Student: The target is a DUF3606 domain-containing protein from Sphingobacteriaceae: MDNPNWKGNPDRDRISLDEDYEVRYWSHKWGISPEQLTEAEQKAGSNIVRKVHDALCELGYMKPQIGN
The starting nanobody, numbered sequentially along its chain, is: QVQLVESGGGSVQAGGSLRLSCAASGNISSIILMGWFRQAPGKEREGVAALFTGDGATYYADSVKGRFTVSLDNAKNTVYLQMNSLKPEDTALYYCAADLKGDSGSLSYGGPSYYWGQGTQVTVSA

This is the structural model for those sequences.
């Protein structure tokens, strides 16, 4: 599938910690460090974006989403 | 809201150079990534270069590495693309794009939602 955007995918369900660009992208997008991102992935036991985000909130590194 | 205005496109012979500019305005404090994309006739739009505004890290498509340089002037909120050693295959409509920090629901884990400029044409003749 041809992706016209540089890196990342808006419909992406998973974060690849093996790719330097993706780690940097999510670190900037969420305002966290690469170390915090790694910690959240380990806590979640998953690289699924929603689960990693939830783990960041549980660890206190991000604010939970208010009012879907 | 972010507005992006590209400039600097034009015609040049192979081996020449051009410098593109993209001035950002509006909610610029939330921008985390600025980049350049291009689209040639009959082809998909492709990423060319990207710059993370927080730490200055840059990334390039393999086809332009060593020839193109992206940079940012924070005082002017302007990102530049210096294009050297231009080739006919670099001919395209070049777009500036910006992505914003995510700290809300769908924006928090939705990935890039680029704001786009209108594009500036670059034509490289053999």
């Amino acid at each position: 599938m041809d992706n016209p955007n540089w890196k990342g995918n808006p419909d992406r369900d998973r974060i690849s910690l093996d790719e330097d660009y993706e780690v940097r992208y999510w670190s900037h997008k969420w305002g966290i460090s690469p170390e915090q991102l790694t910690e959240a992935e380990q806590k979640a036991g998953s690289n699924i974006v929603r689960k990693v985000h939830d783990a960041l909130c549980e660890l206190g590194y991000m604010k939970p989403q208010i009012g879907n | 809201q972010v507005q992006l205005v590209e400039s600097g496109g034009g015609s040049v012979q192979a081996g020449g150079s051009l410098r593109l500019s993209c001035a950002a305005s509006g909610n610029i404090s939330s921008i985390i990534l600025m980049g350049w994309f291009r689209q040639a006739p009959g082809k998909e739009r492709e990423g060319v270069a990207a710059l993370f505004t927080g730490d200055g890290a840059t990334y390039y498509a393999d086809s332009v590495k060593g020839r193109f340089t992206v940079s940012l002037d924070n005082a002017k909120n302007t990102v530049y693309l210096q294009m050297n050693s231009l080739k006919p295959e670099d001919t395209a409509l070049y777009y500036c794009a910006a992505d914003l920090k995510g700290d809300s629901g769908s924006l928090s884990y939705g990935g890039p939602s680029y704001y786009w400029g209108q594009g500036t044409q670059v034509t490289v003749s053999a």

Tutor: All structures and binding changes here are computed predictions, not laboratory measurements.

Student: What happens when the first round makes the binder substitutions I32S in CDR1 and D55S and A57Q in CDR2?

Tutor: Predicted affinity falls, and the starting design remains the template, the best so far. There, I32 rests against target H28 and K29, D55 forms a salt bridge with target R24, and A57 lies against that same arginine. The variant has no reliable pose. Losing nonpolar surface and a charge pair could both matter.

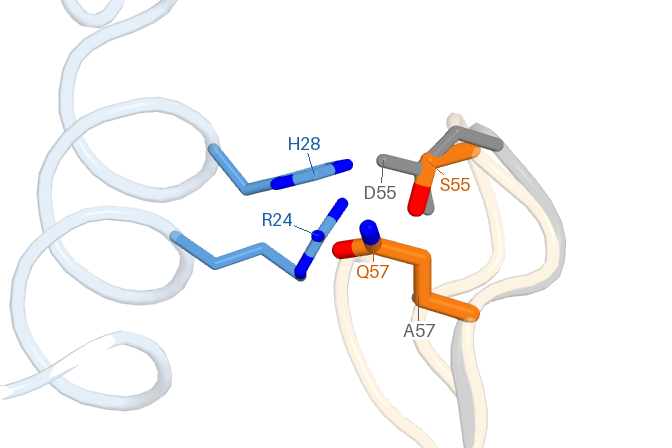
D55S and A57Q near target R24 and H28, with the variant overlaid on the earlier pose; old side chains are gray, new ones orange and target residues blue. Each close-up shows one of several predicted models, with close polar atoms joined by dashes; the text goes by what most predictions agree on, which may be fewer bonds.

Student: What about K101A, in CDR3?

Tutor: The prediction is essentially unchanged, so the template stays. Lysine and alanine both only graze target H28 and K29, suggesting this side chain contributes little. The pose shifts, with binder D99 settling against target Y25 while binder F37 and S108 lose contacts.

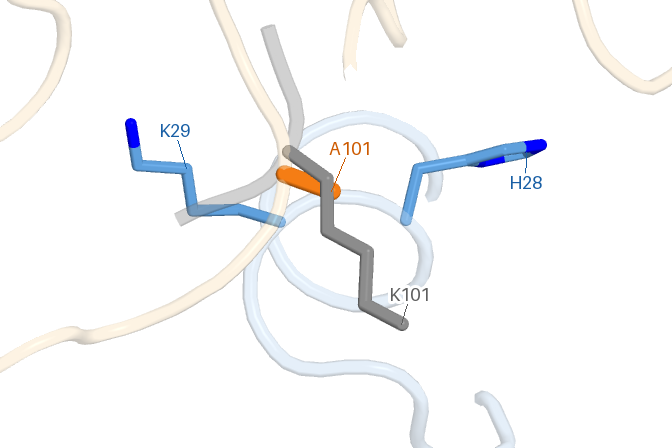
K101A beside target H28 and K29.

Student: And F52L in CDR2, with D99Q and S108N in CDR3?

Tutor: The calculation disfavors them and finds no dependable pose. In the template, F52 nestles among target Y21, R24, Y25 and H28. D99 hydrogen-bonds to target Y25 and pairs with K29, while S108 makes a backbone hydrogen bond with target W30. Removing the ring or the charge could be costly, but the effects cannot be separated.

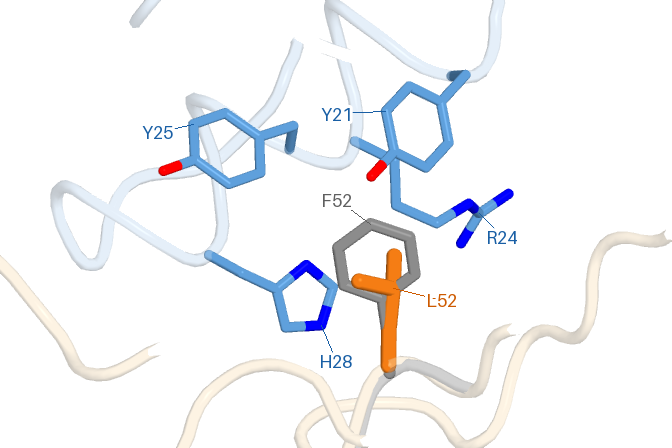
F52L among target Y21, R24, Y25 and H28, superimposed on the earlier pose.

Student: How do F52V, G54R and Y59F fare, all in CDR2?

Tutor: They bring a predicted loss, again without a trustworthy pose. Valine is much smaller than the F52 ring. Phenylalanine lacks the hydroxyl of Y59, which hydrogen-bonds to target D20 and R24, and arginine adds bulk where G54 hardly reaches target H28. No single substitution can be blamed.

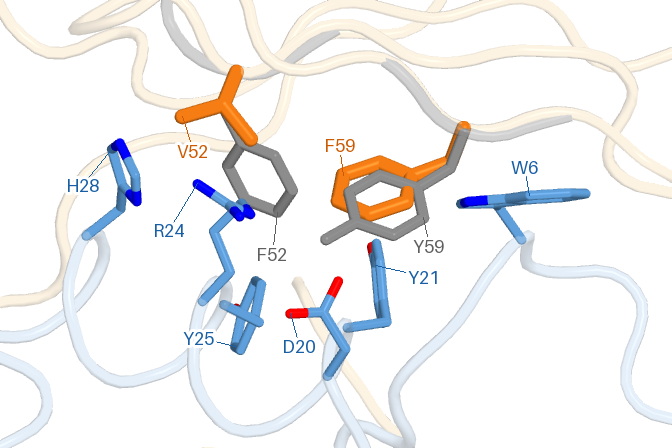
Y59F and F52V, overlaid on the earlier pose, with target W6, D20, Y21, R24, Y25 and H28.

Student: Suppose Y59F comes with D99S and S108D instead?

Tutor: Predicted affinity holds about level, and the template is kept. F59 loses the hydrogen bonds but still lies against target D20, Y21 and R24, adding N3 and W6. S99 and D108 only skim target Y25 and W26, respectively. In the shifted pose, binder Y114 hydrogen-bonds to target Y21, so new contacts may offset the lost ones.

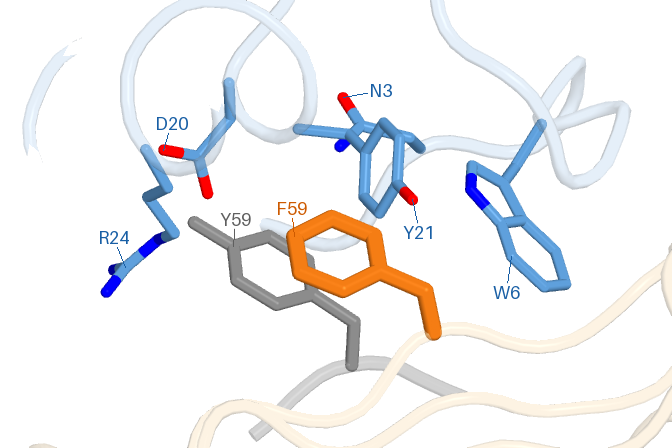
Y59F with target N3, W6, D20, Y21 and R24.

Student: What does F52Y do alone?

Tutor: It is disfavored by the calculation, and no convincing pose emerges. Only a hydroxyl is added, so the site formed by target Y21, R24, Y25 and H28 may have no room or partner for it. A close fit to phenylalanine would also be consistent with the leucine and valine rounds.

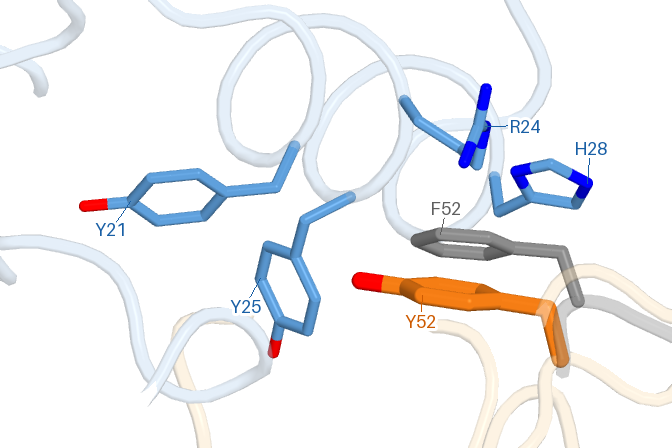
F52Y among target Y21, R24, Y25 and H28.

Student: How about G102Y, G110I and P112Y in CDR3?

Tutor: Predicted affinity rises sharply, making this the new template. Y102 keeps glycine's backbone hydrogen bond with target K29 and adds packing against W30, M62 and Q65. G110 had no stable contact, whereas I110 meets target P10, R50 and H53 and makes a backbone hydrogen bond with W30. P112 touched target P10 and Y25; Y112 reaches W6, D13, Y25 and W26 and pairs backbones with G8.

The pose shifts, and binder F37 and A50 leave target W6. The larger side chains probably bury surface that was left uncovered, though the credit belongs to the set.

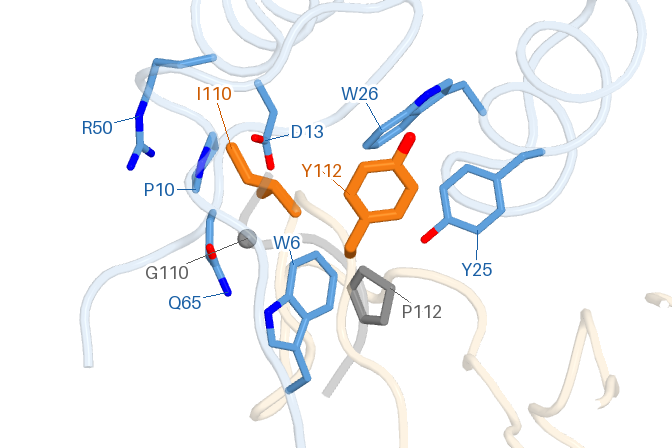
P112Y and G110I with target W6, P10, D13, Y25, W26, R50 and Q65.

Student: What follows from Y114R, further along CDR3?

Tutor: A predicted loss. In the new template, Y114 lies against target W6 and shares a backbone hydrogen bond with it. Arginine instead bonds to the backbone of target D13. The pose moves, and binder Y109 and Y112 lose their bonds to target G8. The ring may help hold CDR3 against this target loop.

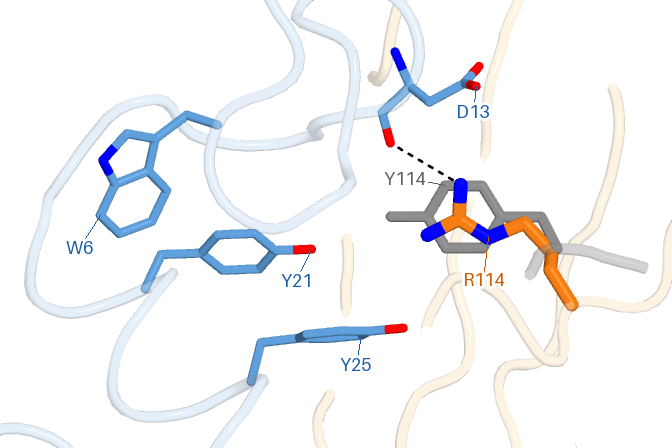
Y114R with target W6, D13, Y21 and Y25.

Student: And S104P, in the same binder loop?

Tutor: The calculation favors it, and it joins the template. Like serine, proline contacts target K63, but there is now a backbone hydrogen bond with I66 too. Proline restricts backbone motion, so it may hold the loop in a shape suited to that bond.

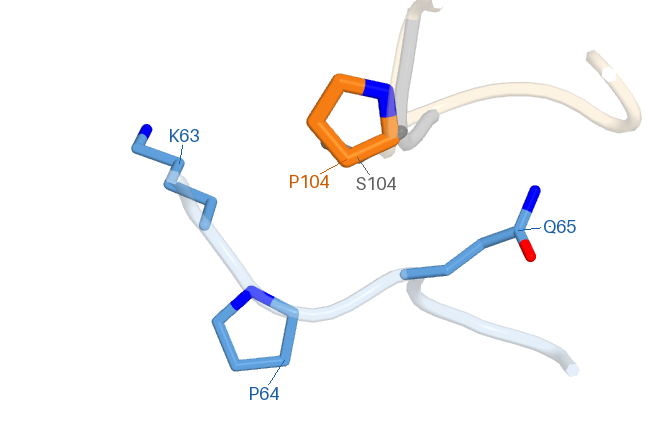
S104P beside target K63, P64 and Q65.

Student: What if position 112 changes again, with Y112N?

Tutor: Predicted affinity drops. Asparagine still touches target Y25 and W26 and hydrogen-bonds to Y25, but gives up tyrosine's contacts with W6 and G8. Binder Y114 also loses its backbone bond with target W6. A small polar side chain apparently cannot replace a broad ring in these aromatic surroundings.

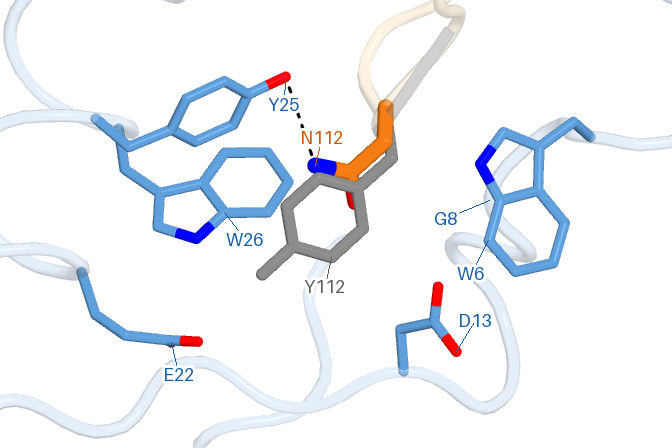
Y112N with target W6, G8, D13, E22, Y25 and W26.

Student: How do Y102K, Y109L and Y114M work together in CDR3?

Tutor: The predicted loss is large. K102 retains the backbone bond with target K29 and contact with W30, but loses M62 and Q65. Y109 lay against target K7 and P10 and bonded to the G8 backbone; L109 keeps P10 but turns to R50, H53 and Q65. M114 touches target W6 without the backbone bond. The pose shifts, perhaps because the tyrosines jointly braced the loop.

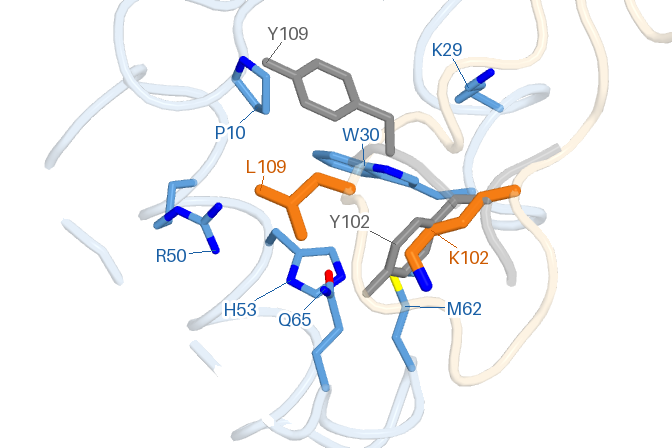
Y102K and Y109L with target P10, K29, W30, R50, H53, M62 and Q65.

Student: What about L107K, also in CDR3?

Tutor: It is disfavored by the calculation. Leucine and lysine both merely brush target Q65, so the contacts do not explain why.

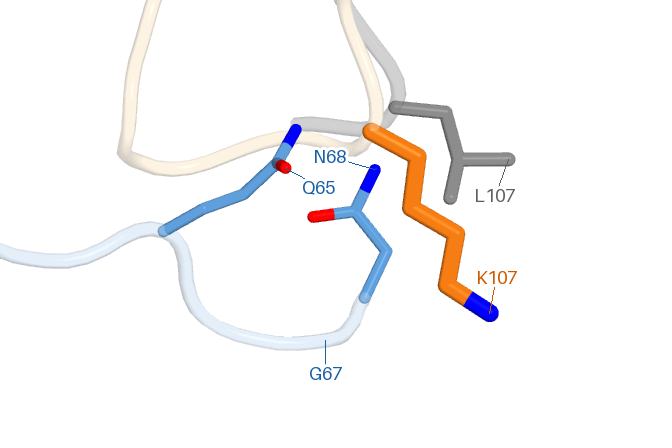
L107K near target Q65, G67 and N68.

Student: Back in CDR2, what does D55G do?

Tutor: Predicted affinity falls steeply. The salt bridge with target R24 disappears, and glycine makes no lasting contact. As the pose shifts, binder Y109 also loses target K7, G8 and P10. The charge pair probably helps orient the whole nanobody, although glycine's flexibility could contribute.

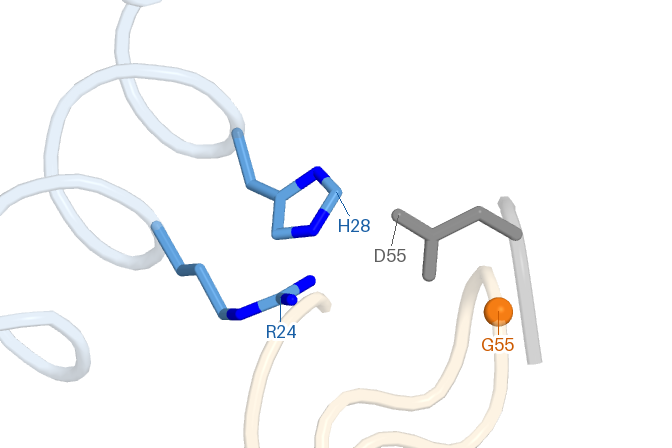
D55G near target R24 and H28.

Student: And L33V in CDR1, with Y102M and D103Y in CDR3?

Tutor: The calculation strongly disfavors them, though their own contacts hardly change. V33 still meets target Y25, M102 keeps tyrosine's partners, and position 103 still only grazes target Q65. Elsewhere, some contacts form, but binder P104 loses target K63 and I66, and binder Y112 loses its packing against G8. The cost may be indirect, through loop shape.

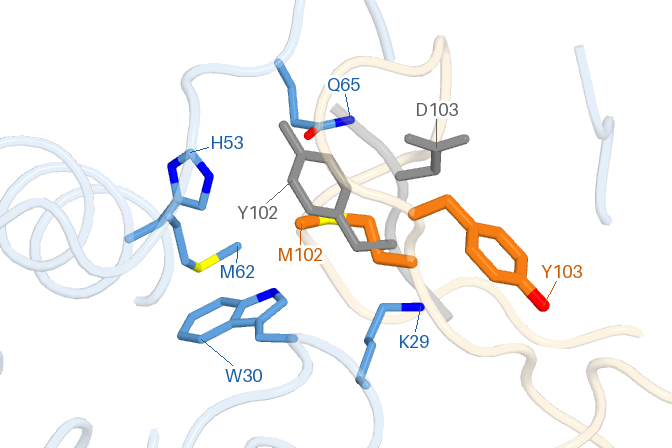
Y102M and D103Y with target K29, W30, H53, M62 and Q65.

Student: What happens with G54R in CDR2, plus G105Y and L107K in CDR3?

Tutor: There is a predicted gain, and all three enter the template. R54 rests against target H28, which glycine scarcely reached. G105 had no persistent contact, but Y105 hydrogen-bonds to target K63 and lies against K63 and I66. K107 trades a glancing contact with target Q65 for one with N68. Some packing is lost, including binder Y112 against target W6. Since L107K was disfavored alone, the benefit plausibly comes from one or both of the others.

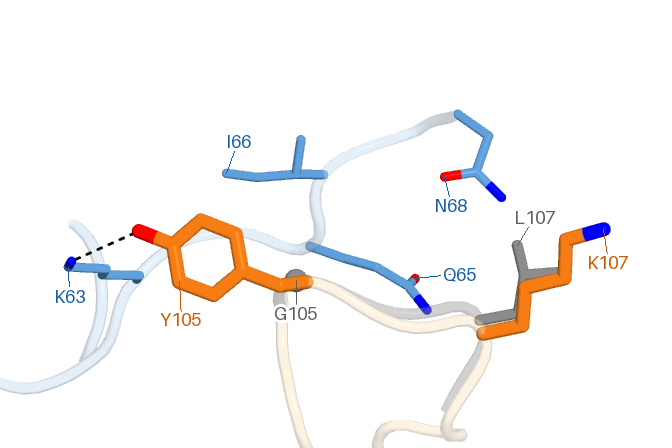
G105Y and L107K with target K63, Q65, I66 and N68.

Student: What about D99L, P104V and Y114N in CDR3?

Tutor: They cause a large predicted loss, with no reliable pose. Leucine cannot make D99's polar bonds with target Y25 and K29, valine lacks proline's constraint beside target K63 and I66, and asparagine removes the ring against target W6. Any of these could contribute.

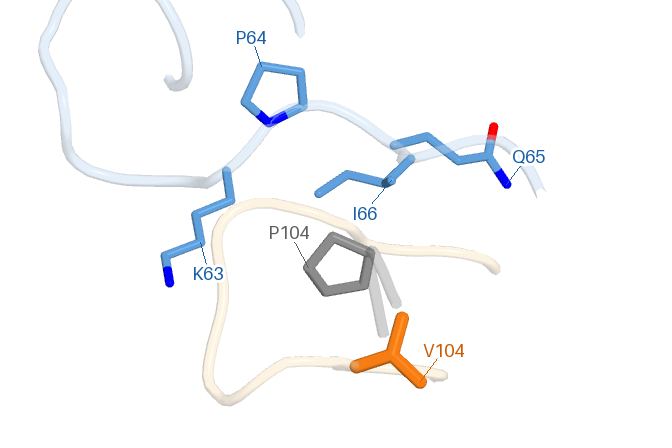
P104V near target K63, P64, Q65 and I66, superimposed on the earlier pose.

Student: Which design comes out best overall?

Tutor: The template carrying G54R, G102Y, S104P, G105Y, L107K, G110I and P112Y. Its interface is confidently modelled, and its predicted affinity is far above the start's: QVQLVESGGGSVQAGGSLRLSCAASGNISSIILMGWFRQAPGKEREGVAALFTRDGATYYADSVKGRFTVSLDNAKNTVYLQMNSLKPEDTALYYCAADLKYDPYSKSYIGYSYYWGQGTQVTVSA

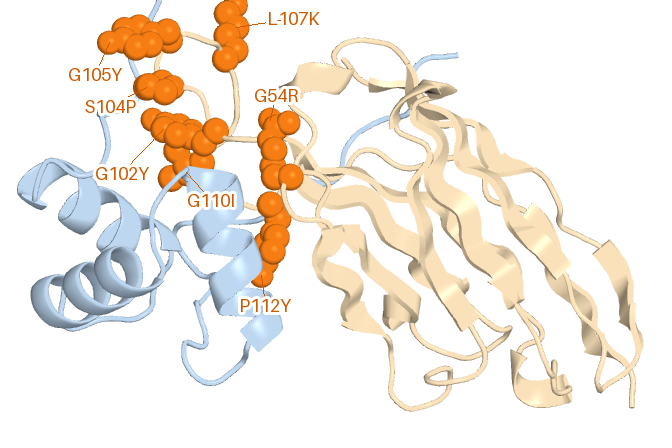
The final complex, with the target pale blue, the binder pale orange and side chains that differ from the start as orange spheres.

Student: So what does this target want from a binder?

Tutor: Against the target helix bearing Y21, R24, Y25 and H28, the predictions favor phenylalanine at binder position 52 and aspartate at 55, paired with R24. Binder Y59 and D99 add polar bonds, although one combination replaced both with little change.

In CDR3, they favor tyrosines at 112 and 114 against the target surface around W6, G8 and W26, and proline at 104 beside target K63 and I66. Binder Y102 against target W30, I110 near P10 and H53, and Y105 against K63 and I66 are supported only in combinations, and Y109 helps cover the G8 loop.

The predictions argue against even a hydroxyl added at 52, glycine at 55, asparagine at 112, arginine at 114, or lysine introduced alone at 107. Overall, they favor a shape-constrained CDR3 rich in aromatic side chains, with CDR2's ring and salt bridge preserved.